Q: The surface this antibody covers is a helical face of a DUF5340 domain-containing protein from Cyanobacteriota. What does that face offer a binder?

The target sequence is: MEPLPLPSHIHYELLLQLLERQTLFAANQNPVLRDQVQQLIATLRKAFAQQKQLEATCQQTYVSFEHRWSLNSGRPEKAPDFLATQTKPNEES

The starting antibody Fv is: VH: QVQLQQSGAELAKPGASVNLSCKASGYTFTDSFMHWVKQRPGQGLEWIGYIFVSISFASYNQQFKDKATLTADKSSSTAYMQLSRLTYEDSSVYYCARANVFSEDDTLPLDVWGTGTTVTVSS VL: DVLMTQIPLSLPVSLGDQASISCRSSQNLKSFDGDNDLEWYLQKPGQSPKLLIYKASTRASGVPDRFSGSGSGTDFTLKISRVEAEDLGVYYCFQNLYIPGTFGSGTKLEIK

Predicted starting complex, target first:
Amino acid sequence: MEPLPLPSHIHYELLLQLLERQTLFAANQNPVLRDQVQQLIATLRKAFAQQKQLEATCQQTYVSFEHRWSLNSGRPEKAPDFLATQTKPNEES
Amino acid sequence: QVQLQQSGAELAKPGASVNLSCKASGYTFTDSFMHWVKQRPGQGLEWIGYIFVSISFASYNQQFKDKATLTADKSSSTAYMQLSRLTYEDSSVYYCARANVFSEDDTLPLDVWGTGTTVTVSS
Amino acid sequence: DVLMTQIPLSLPVSLGDQASISCRSSQNLKSFDGDNDLEWYLQKPGQSPKLLIYKASTRASGVPDRFSGSGSGTDFTLKISRVEAEDLGVYYCFQNLYIPGTFGSGTKLEIK
């Protein structure tokens, strides 16, 4: 059985960093856009929580999963520092 | 037995810095957002910010951006808040509070609070 | 910033009375997923705050069923059907849909 492929946790970090540290301030003078950016940030926090719940379900039901950086798994890594180690496709611990 | 154990009372002089700790036990520390909240004596609650523990990403209330620095040490399951350039207005009780990603609903409420750390700034 | 307005600021009661606390937000707290992102906390004297209600109407684990939350959008209510001595303290509403998260000013529930 192939592991269930999931986004890396760093994907959520990169999106939240951009939105909270740059996009929100760039939208500050437009209340409608600012509110929409705030909603997007909140939605991403909830989406991360849902992925952690999915990962826990996998562990409880003995379904392996792996974090993938991209759909093109052969590409060189460009992830920020302290990235969790990505498992190779078709490898299971 | 989810617990958040906060460090003891701090007495500091104006202009100094203090480092407050919040040690988590009874759950997986990286499965949480850790929030920090200020309460001045006899007053209400002010939200300082949170740290997204699994990736060490912090989000701040703009009022506290230049006052507070949030960090987490995954190896010791401890969240930290450093308060810098202390003034008398920083004298307060400071709480940590977790939002657990494994709640049945994923709305991330502050379901466990620490006991608070009193910071007193005096000459 | 979202302003959270609580009324009343002080609510004197006799034990066994029904109590009702209002919270109004300056912005709609309905998130994209349809939930009302509004929470209620109780801070008993000398204690840390404790979660009572989340999603406006869902009781947290271990919270007695005499506590109920209702409302949507900008208007929310916390009710206590029969006040007991352990219910005394300060009640806060809280939102964290919009950064910065904001608390209401608090409602002190106290004996007449």

A: It offers a nonpolar patch at target Leu16 and Phe48, bordered by Glu13, Glu20, Arg45, Lys46, Lys52 and several glutamines. Numbering runs sequentially along each chain rather than following an antibody scheme. Structures and outcomes alike are computed, with each effect coming from a comparison of predicted interfaces rather than a measurement. Every design is built on the best so far, the incumbent, and judged against it.

Q: The first design is light-chain Phe32Asn + Ile99Leu. Phe32 lies against target Gln39, while Ile99 touches target Glu20 and makes a backbone hydrogen bond to Gln38. What happens?

A: Computed binding goes up, and this design becomes the incumbent. Both new residues keep the old contacts, including position 32's backbone hydrogen bond to target Gln39. The contacts do not explain the gain, and neither replacement can be credited alone.

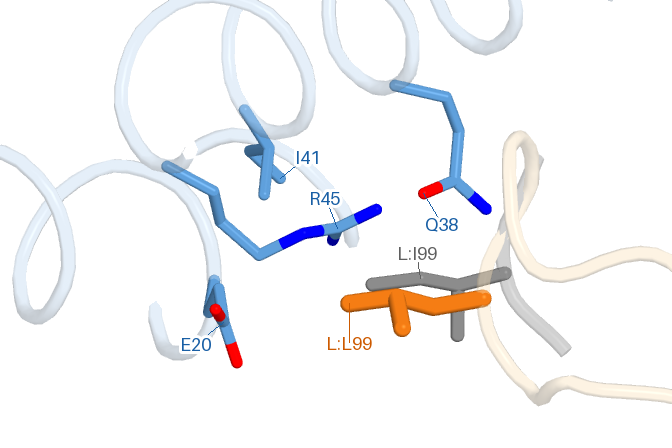
Light-chain Ile99Leu is shown with target Glu20, Gln38, Ile41 and Arg45, with the old side chain gray, the new one orange and target residues blue. The close-ups each come from a single predicted structure, whose polar contacts are dashed; some don't hold up in repeat predictions, and the text doesn't count them.

Q: Light-chain Leu97, in CDR-L3, rests against target Gln39. What does Leu97Asp do?

A: Computed binding goes down sharply. The prediction no longer settles on a reliable arrangement, so no new contacts can be read. Aspartate probably brings a charge that is costly to bury where leucine gives nonpolar cover.

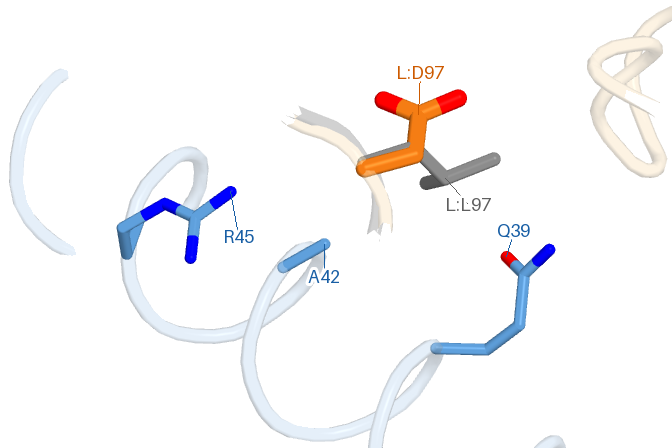
Light-chain Leu97Asp, laid onto the incumbent's pose, is shown with target Gln39, Ala42 and Arg45.

Q: Next door, light-chain Tyr98 touches target Asp35, Gln38 and Gln39, and hydrogen-bonds to Gln39. How does Tyr98Trp fare?

A: Down goes computed binding. Tryptophan covers the same residues but lacks the hydrogen bond, and light-chain Leu97 loses touch with target Gln39. Tyrosine's hydroxyl and smaller ring likely fit this polar spot better.

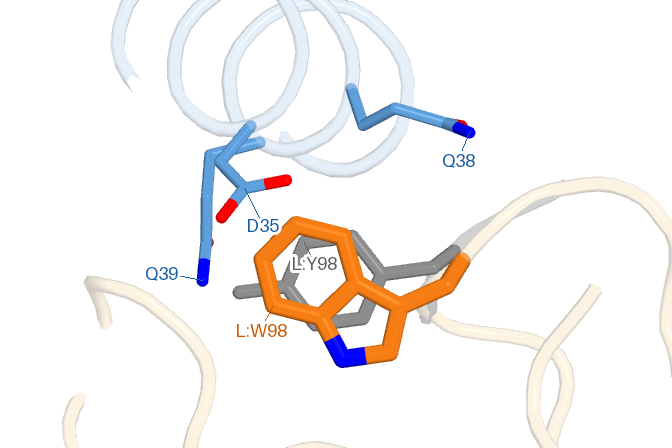
Light-chain Tyr98Trp is shown with target Asp35, Gln38 and Gln39.

Q: In CDR-H3, heavy-chain Val101 touches target Ala49 and Lys52, with a backbone hydrogen bond to Gln53, while heavy-chain Thr107 has no consistent partner. What about Val101Ile + Thr107Val?

A: The pair sends computed binding down. Ile101 also reaches target Phe48 but loses the hydrogen bond, and Val107 stays clear of the target. The loop may shift, though either replacement could be responsible.

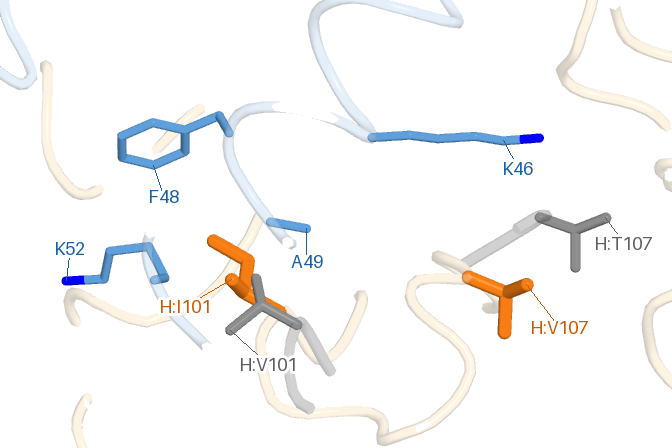
Heavy-chain Val101Ile + Thr107Val is shown with target Lys46, Phe48, Ala49 and Lys52.

Q: Light-chain Asn32 sits against target Gln39 and bonds to it through the backbone. What comes of Asn32Gln?

A: Computed binding goes down. Glutamine makes the same contacts, so they leave the loss unexplained. The shorter amide may simply suit the shape of CDR-L1.

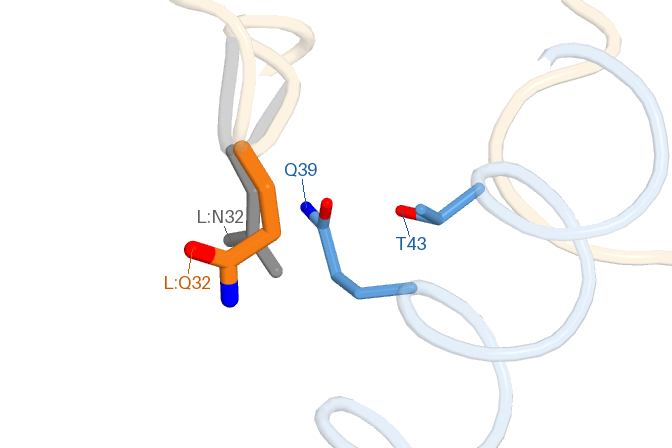
Light-chain Asn32Gln is shown with target Gln39 and Thr43.

Q: Heavy-chain Phe102 lies over target Gln53 and Ala56. What follows from Phe102Val?

A: Computed binding stays about level, and the incumbent stands. Valine touches target Lys52 instead, and heavy-chain Val101 loses its backbone bond to target Gln53. Neither the ring nor that bond appears essential.

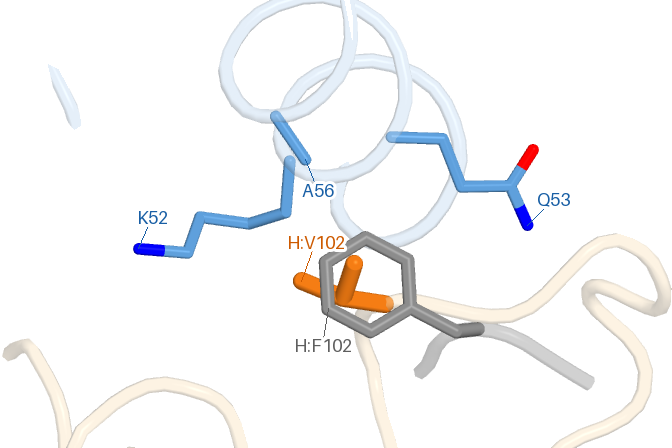
Heavy-chain Phe102Val is shown with target Lys52, Gln53 and Ala56.

Q: Heavy-chain Asp31 forms a salt bridge with target Lys52, and heavy-chain Tyr50 leans on target Arg45. What is the result of Asp31Ile + Tyr50Phe?

A: Computed binding goes down steeply, leaving no trustworthy placement of the antibody. The pair removes a negative charge and a hydroxyl that, in the starting design, bonds to target Glu20. Losing either polar group could matter, and their shares cannot be separated.

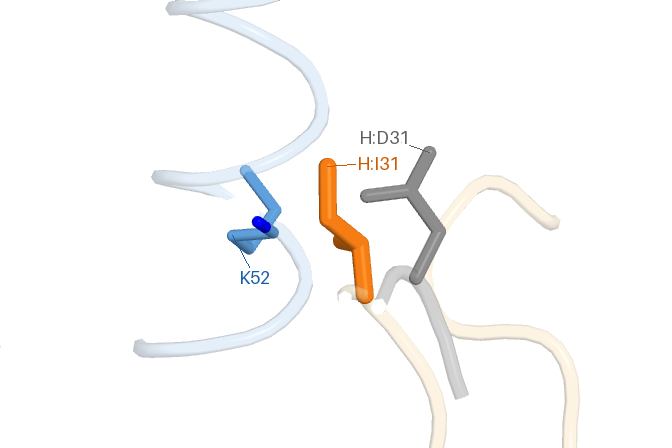
Heavy-chain Asp31Ile, laid onto the incumbent's pose, is shown with target Lys52.

Q: In CDR-H2, heavy-chain Ile55 touches target His9 and Glu13. What does Ile55Val bring?

A: It moves computed binding up and is carried forward in the new incumbent. Valine keeps both contacts and adds target Ile10. Heavy-chain Phe33 now reaches target Phe48, and heavy-chain Phe52 reaches target Tyr12 and Glu13, although light-chain Tyr98 loses some contact with target Gln39. Trimming a methyl group probably lets the loop settle closer.

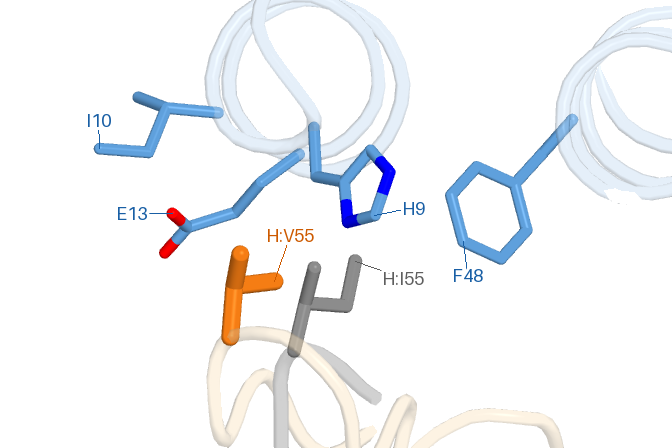
Heavy-chain Ile55Val is shown with target His9, Ile10, Glu13 and Phe48.

Q: Light-chain Ser31 hydrogen-bonds to target Lys46. How does Ser31Glu turn out?

A: Computed binding goes down, even though glutamate forms a salt bridge with that lysine. Light-chain Gln27 loses a hydrogen bond to target Asp35, and light-chain Asn32 no longer rests against target Gln39. Light-chain Asp33 and Asp37 already pair with the lysine, so another acid may crowd the loop for little return.

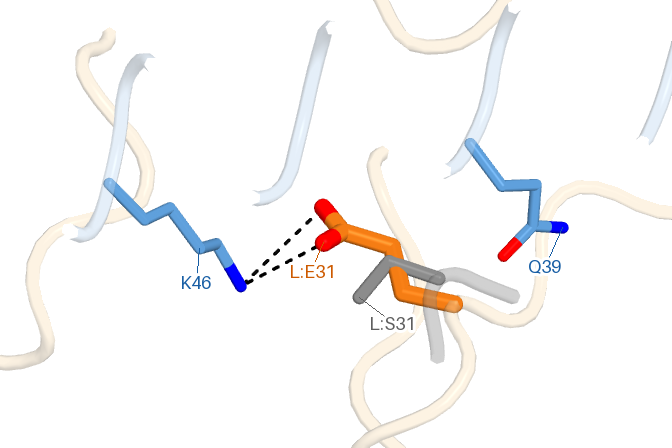
Light-chain Ser31Glu is shown with target Gln39 and Lys46.

Q: Heavy-chain Ala58 makes a backbone hydrogen bond to target Arg21. What about Ala58Thr?

A: With threonine, computed binding goes down. It only grazes the arginine, heavy-chain Phe52 slips off target Tyr12 and Glu13, and heavy-chain Ser54 loses a hydrogen bond to target His9. The branched side chain likely displaces CDR-H2.

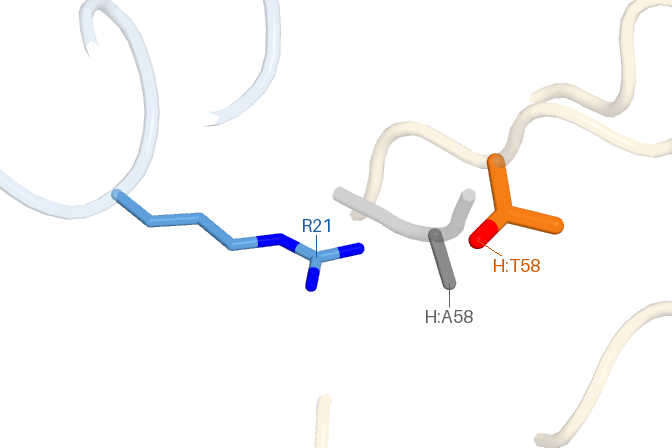
Heavy-chain Ala58Thr is shown with target Arg21.

Q: Heavy-chain Phe52 contacts target Tyr12, Glu13, Leu16 and Phe48. What happens with Phe52Met?

A: Computed binding goes up, making this the incumbent. Methionine touches only target Leu16 and Phe48, while heavy-chain Ser54 gains contact with that phenylalanine and heavy-chain Val101 loses it. A flexible nonpolar chain may mold to this patch better than a rigid ring, though the contacts alone do not show why.

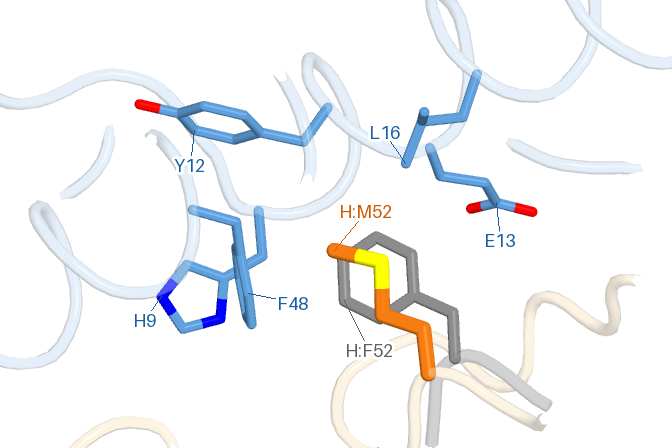
Heavy-chain Phe52Met is shown with target His9, Tyr12, Glu13, Leu16 and Phe48.

Q: Heavy-chain Ser54 bonds to target His9 and touches Phe48, and heavy-chain Val101 meets target Ala49, Lys52 and Gln53. What does Ser54Asp + Val101Leu do?

A: Computed binding hardly moves, so neither replacement is kept. Asp54 retains serine's partners and adds a salt bridge to target Lys52, while Leu101 trades that lysine for target Phe48. Heavy-chain Asp31 loses some contact with the lysine, and heavy-chain Val55 leaves target Ile10. Gains and losses may cancel.

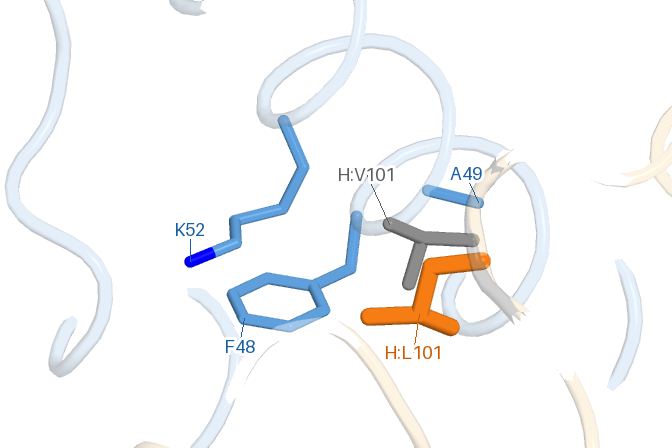
Heavy-chain Val101Leu is shown with target Phe48, Ala49 and Lys52.

Q: And heavy-chain Val101Leu alone, replacing the valine beside target Ala49, Lys52 and Gln53?

A: Again computed binding is essentially unchanged, and valine stays. Leucine touches target Phe48 and Ala49 and keeps the backbone bond to Gln53, while a few other heavy-chain contacts lapse. Leucine seems tolerated, which suggests that Ser54Asp adds little despite its salt bridge.

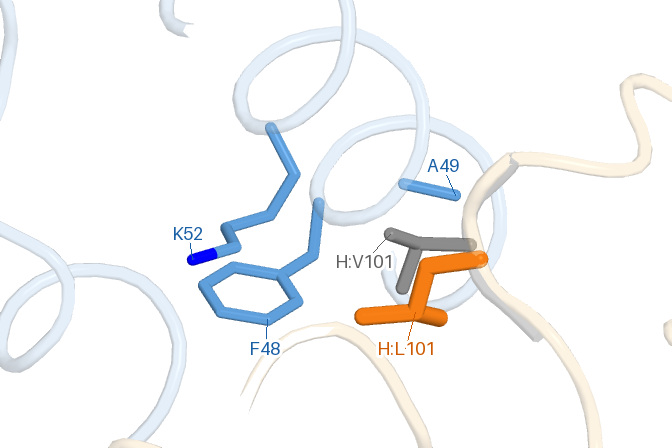
Heavy-chain Val101Leu is shown on its own with target Phe48, Ala49 and Lys52.

Q: Heavy-chain Phe57 spans target Glu13, Leu16, Gln17, Glu20 and Arg21. How does Phe57Leu compare?

A: Computed binding goes down by a wide margin. Leucine fails to reach target Glu20 and Arg21, heavy-chain Ser54 loses target His9 and Phe48, and heavy-chain Val55 loses target Ile10. The broad ring probably seats the whole loop along the helix.

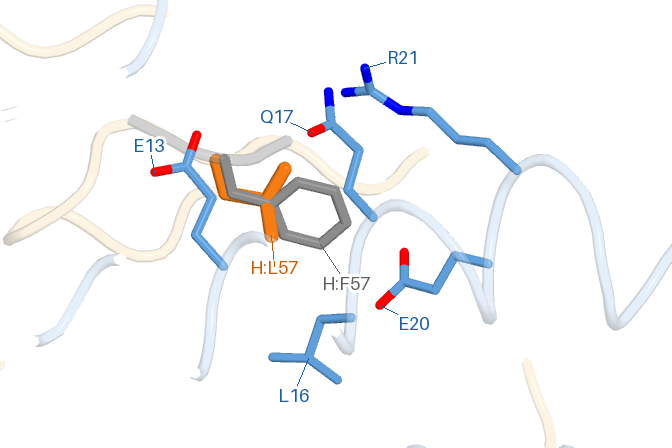
Heavy-chain Phe57Leu is shown with target Glu13, Leu16, Gln17, Glu20 and Arg21.

Q: Heavy-chain Asp31 lies against target Lys52 and forms a salt bridge with it. What comes of Asp31Arg?

A: This takes computed binding far down. Arginine still touches the lysine and finds a hydrogen bond to target Gln59, but the salt bridge is gone. An attraction likely becomes a repulsion, and a need for acid here also fits the earlier design containing Asp31Ile.

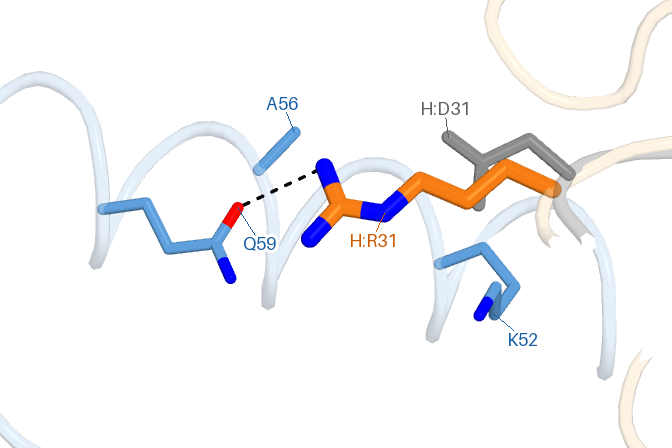
Heavy-chain Asp31Arg is shown with target Lys52, Ala56 and Gln59.

Q: Heavy-chain Leu108 rests against target Arg45. What is the effect of Leu108Arg?

A: Computed binding goes down heavily. The new arginine keeps the contact but puts its positive charge close to the target's. Repulsion is the likely cause, and a backbone bond gained between heavy-chain Ser103 and target Gln53 does not compensate.

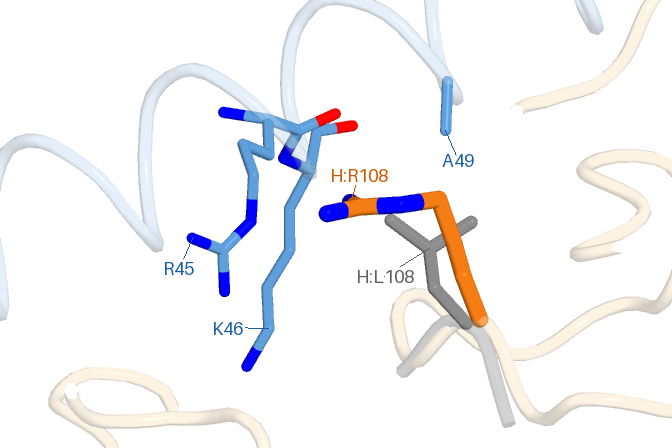
Heavy-chain Leu108Arg is shown with target Arg45, Lys46 and Ala49.

Q: Heavy-chain Ser59 hydrogen-bonds to target Glu20. What does Ser59Ala do?

A: It brings computed binding down. Alanine has no hydroxyl and scarcely meets the glutamate, and heavy-chain Ser54 loses target His9 and Phe48. The hydrogen bond probably helps hold CDR-H2 in place.

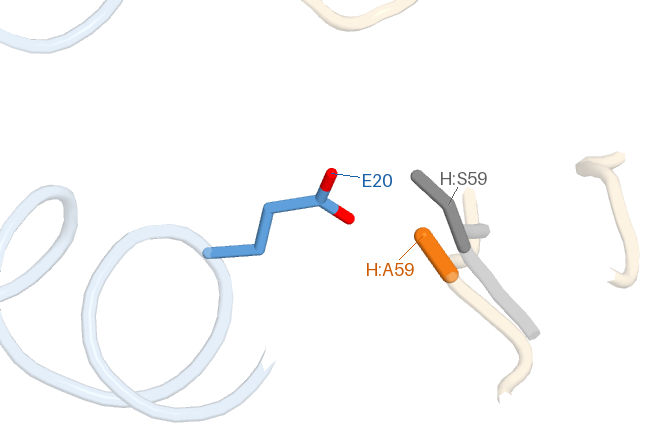
Heavy-chain Ser59Ala is shown with target Glu20.

Q: Which design is best overall?

A: It is the one carrying light-chain Phe32Asn + Ile99Leu and heavy-chain Phe52Met + Ile55Val. Its computed binding is far above the starting design's, and its interface is predicted with confidence.

Its sequence is: VH: QVQLQQSGAELAKPGASVNLSCKASGYTFTDSFMHWVKQRPGQGLEWIGYIMVSVSFASYNQQFKDKATLTADKSSSTAYMQLSRLTYEDSSVYYCARANVFSEDDTLPLDVWGTGTTVTVSS VL: DVLMTQIPLSLPVSLGDQASISCRSSQNLKSNDGDNDLEWYLQKPGQSPKLLIYKASTRASGVPDRFSGSGSGTDFTLKISRVEAEDLGVYYCFQNLYLPGTFGSGTKLEIK

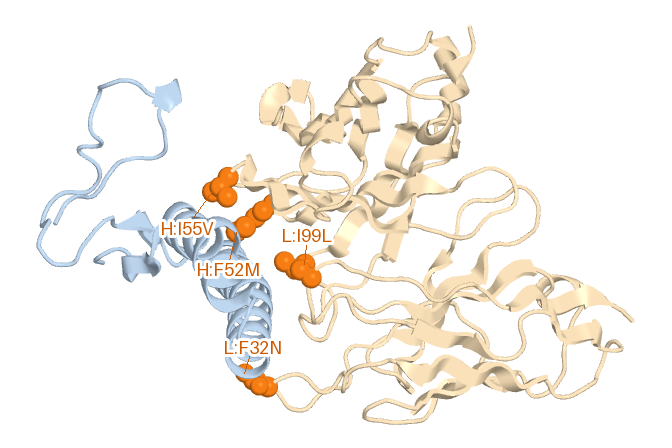
The whole final complex is shown with the target pale blue, the binder pale orange and side chains that differ from the start as orange spheres.

Q: What does this target want from a binder?

A: The predictions favor a closely fitted CDR-H2. In the heavy chain, that means flexible Met52 on the target's Leu16 and Phe48 patch, compact Val55 by target His9 and Ile10, aromatic Phe57 along the helix, small Ala58, and a Ser59 hydroxyl for target Glu20. The target's basic residues favor an acid at heavy-chain 31, facing Lys52, and an uncharged side chain such as leucine at heavy-chain 108, facing Arg45. Heavy-chain 101 and 102 allow some nonpolar variation.

In the light chain, the predictions favor Leu97, Tyr98 and Asn32 around target Gln39, with Leu99 retained alongside them and small, polar Ser31 at target Lys46.

They argue against positive charge opposite target Arg45 or Lys52, an acid at light-chain 97, a smaller aliphatic side chain at heavy-chain 57, and extra bulk at heavy-chain 58 or light-chain 98. Added salt bridges bring no predicted gain in these designs, whereas modest changes that appear to refine the fit do.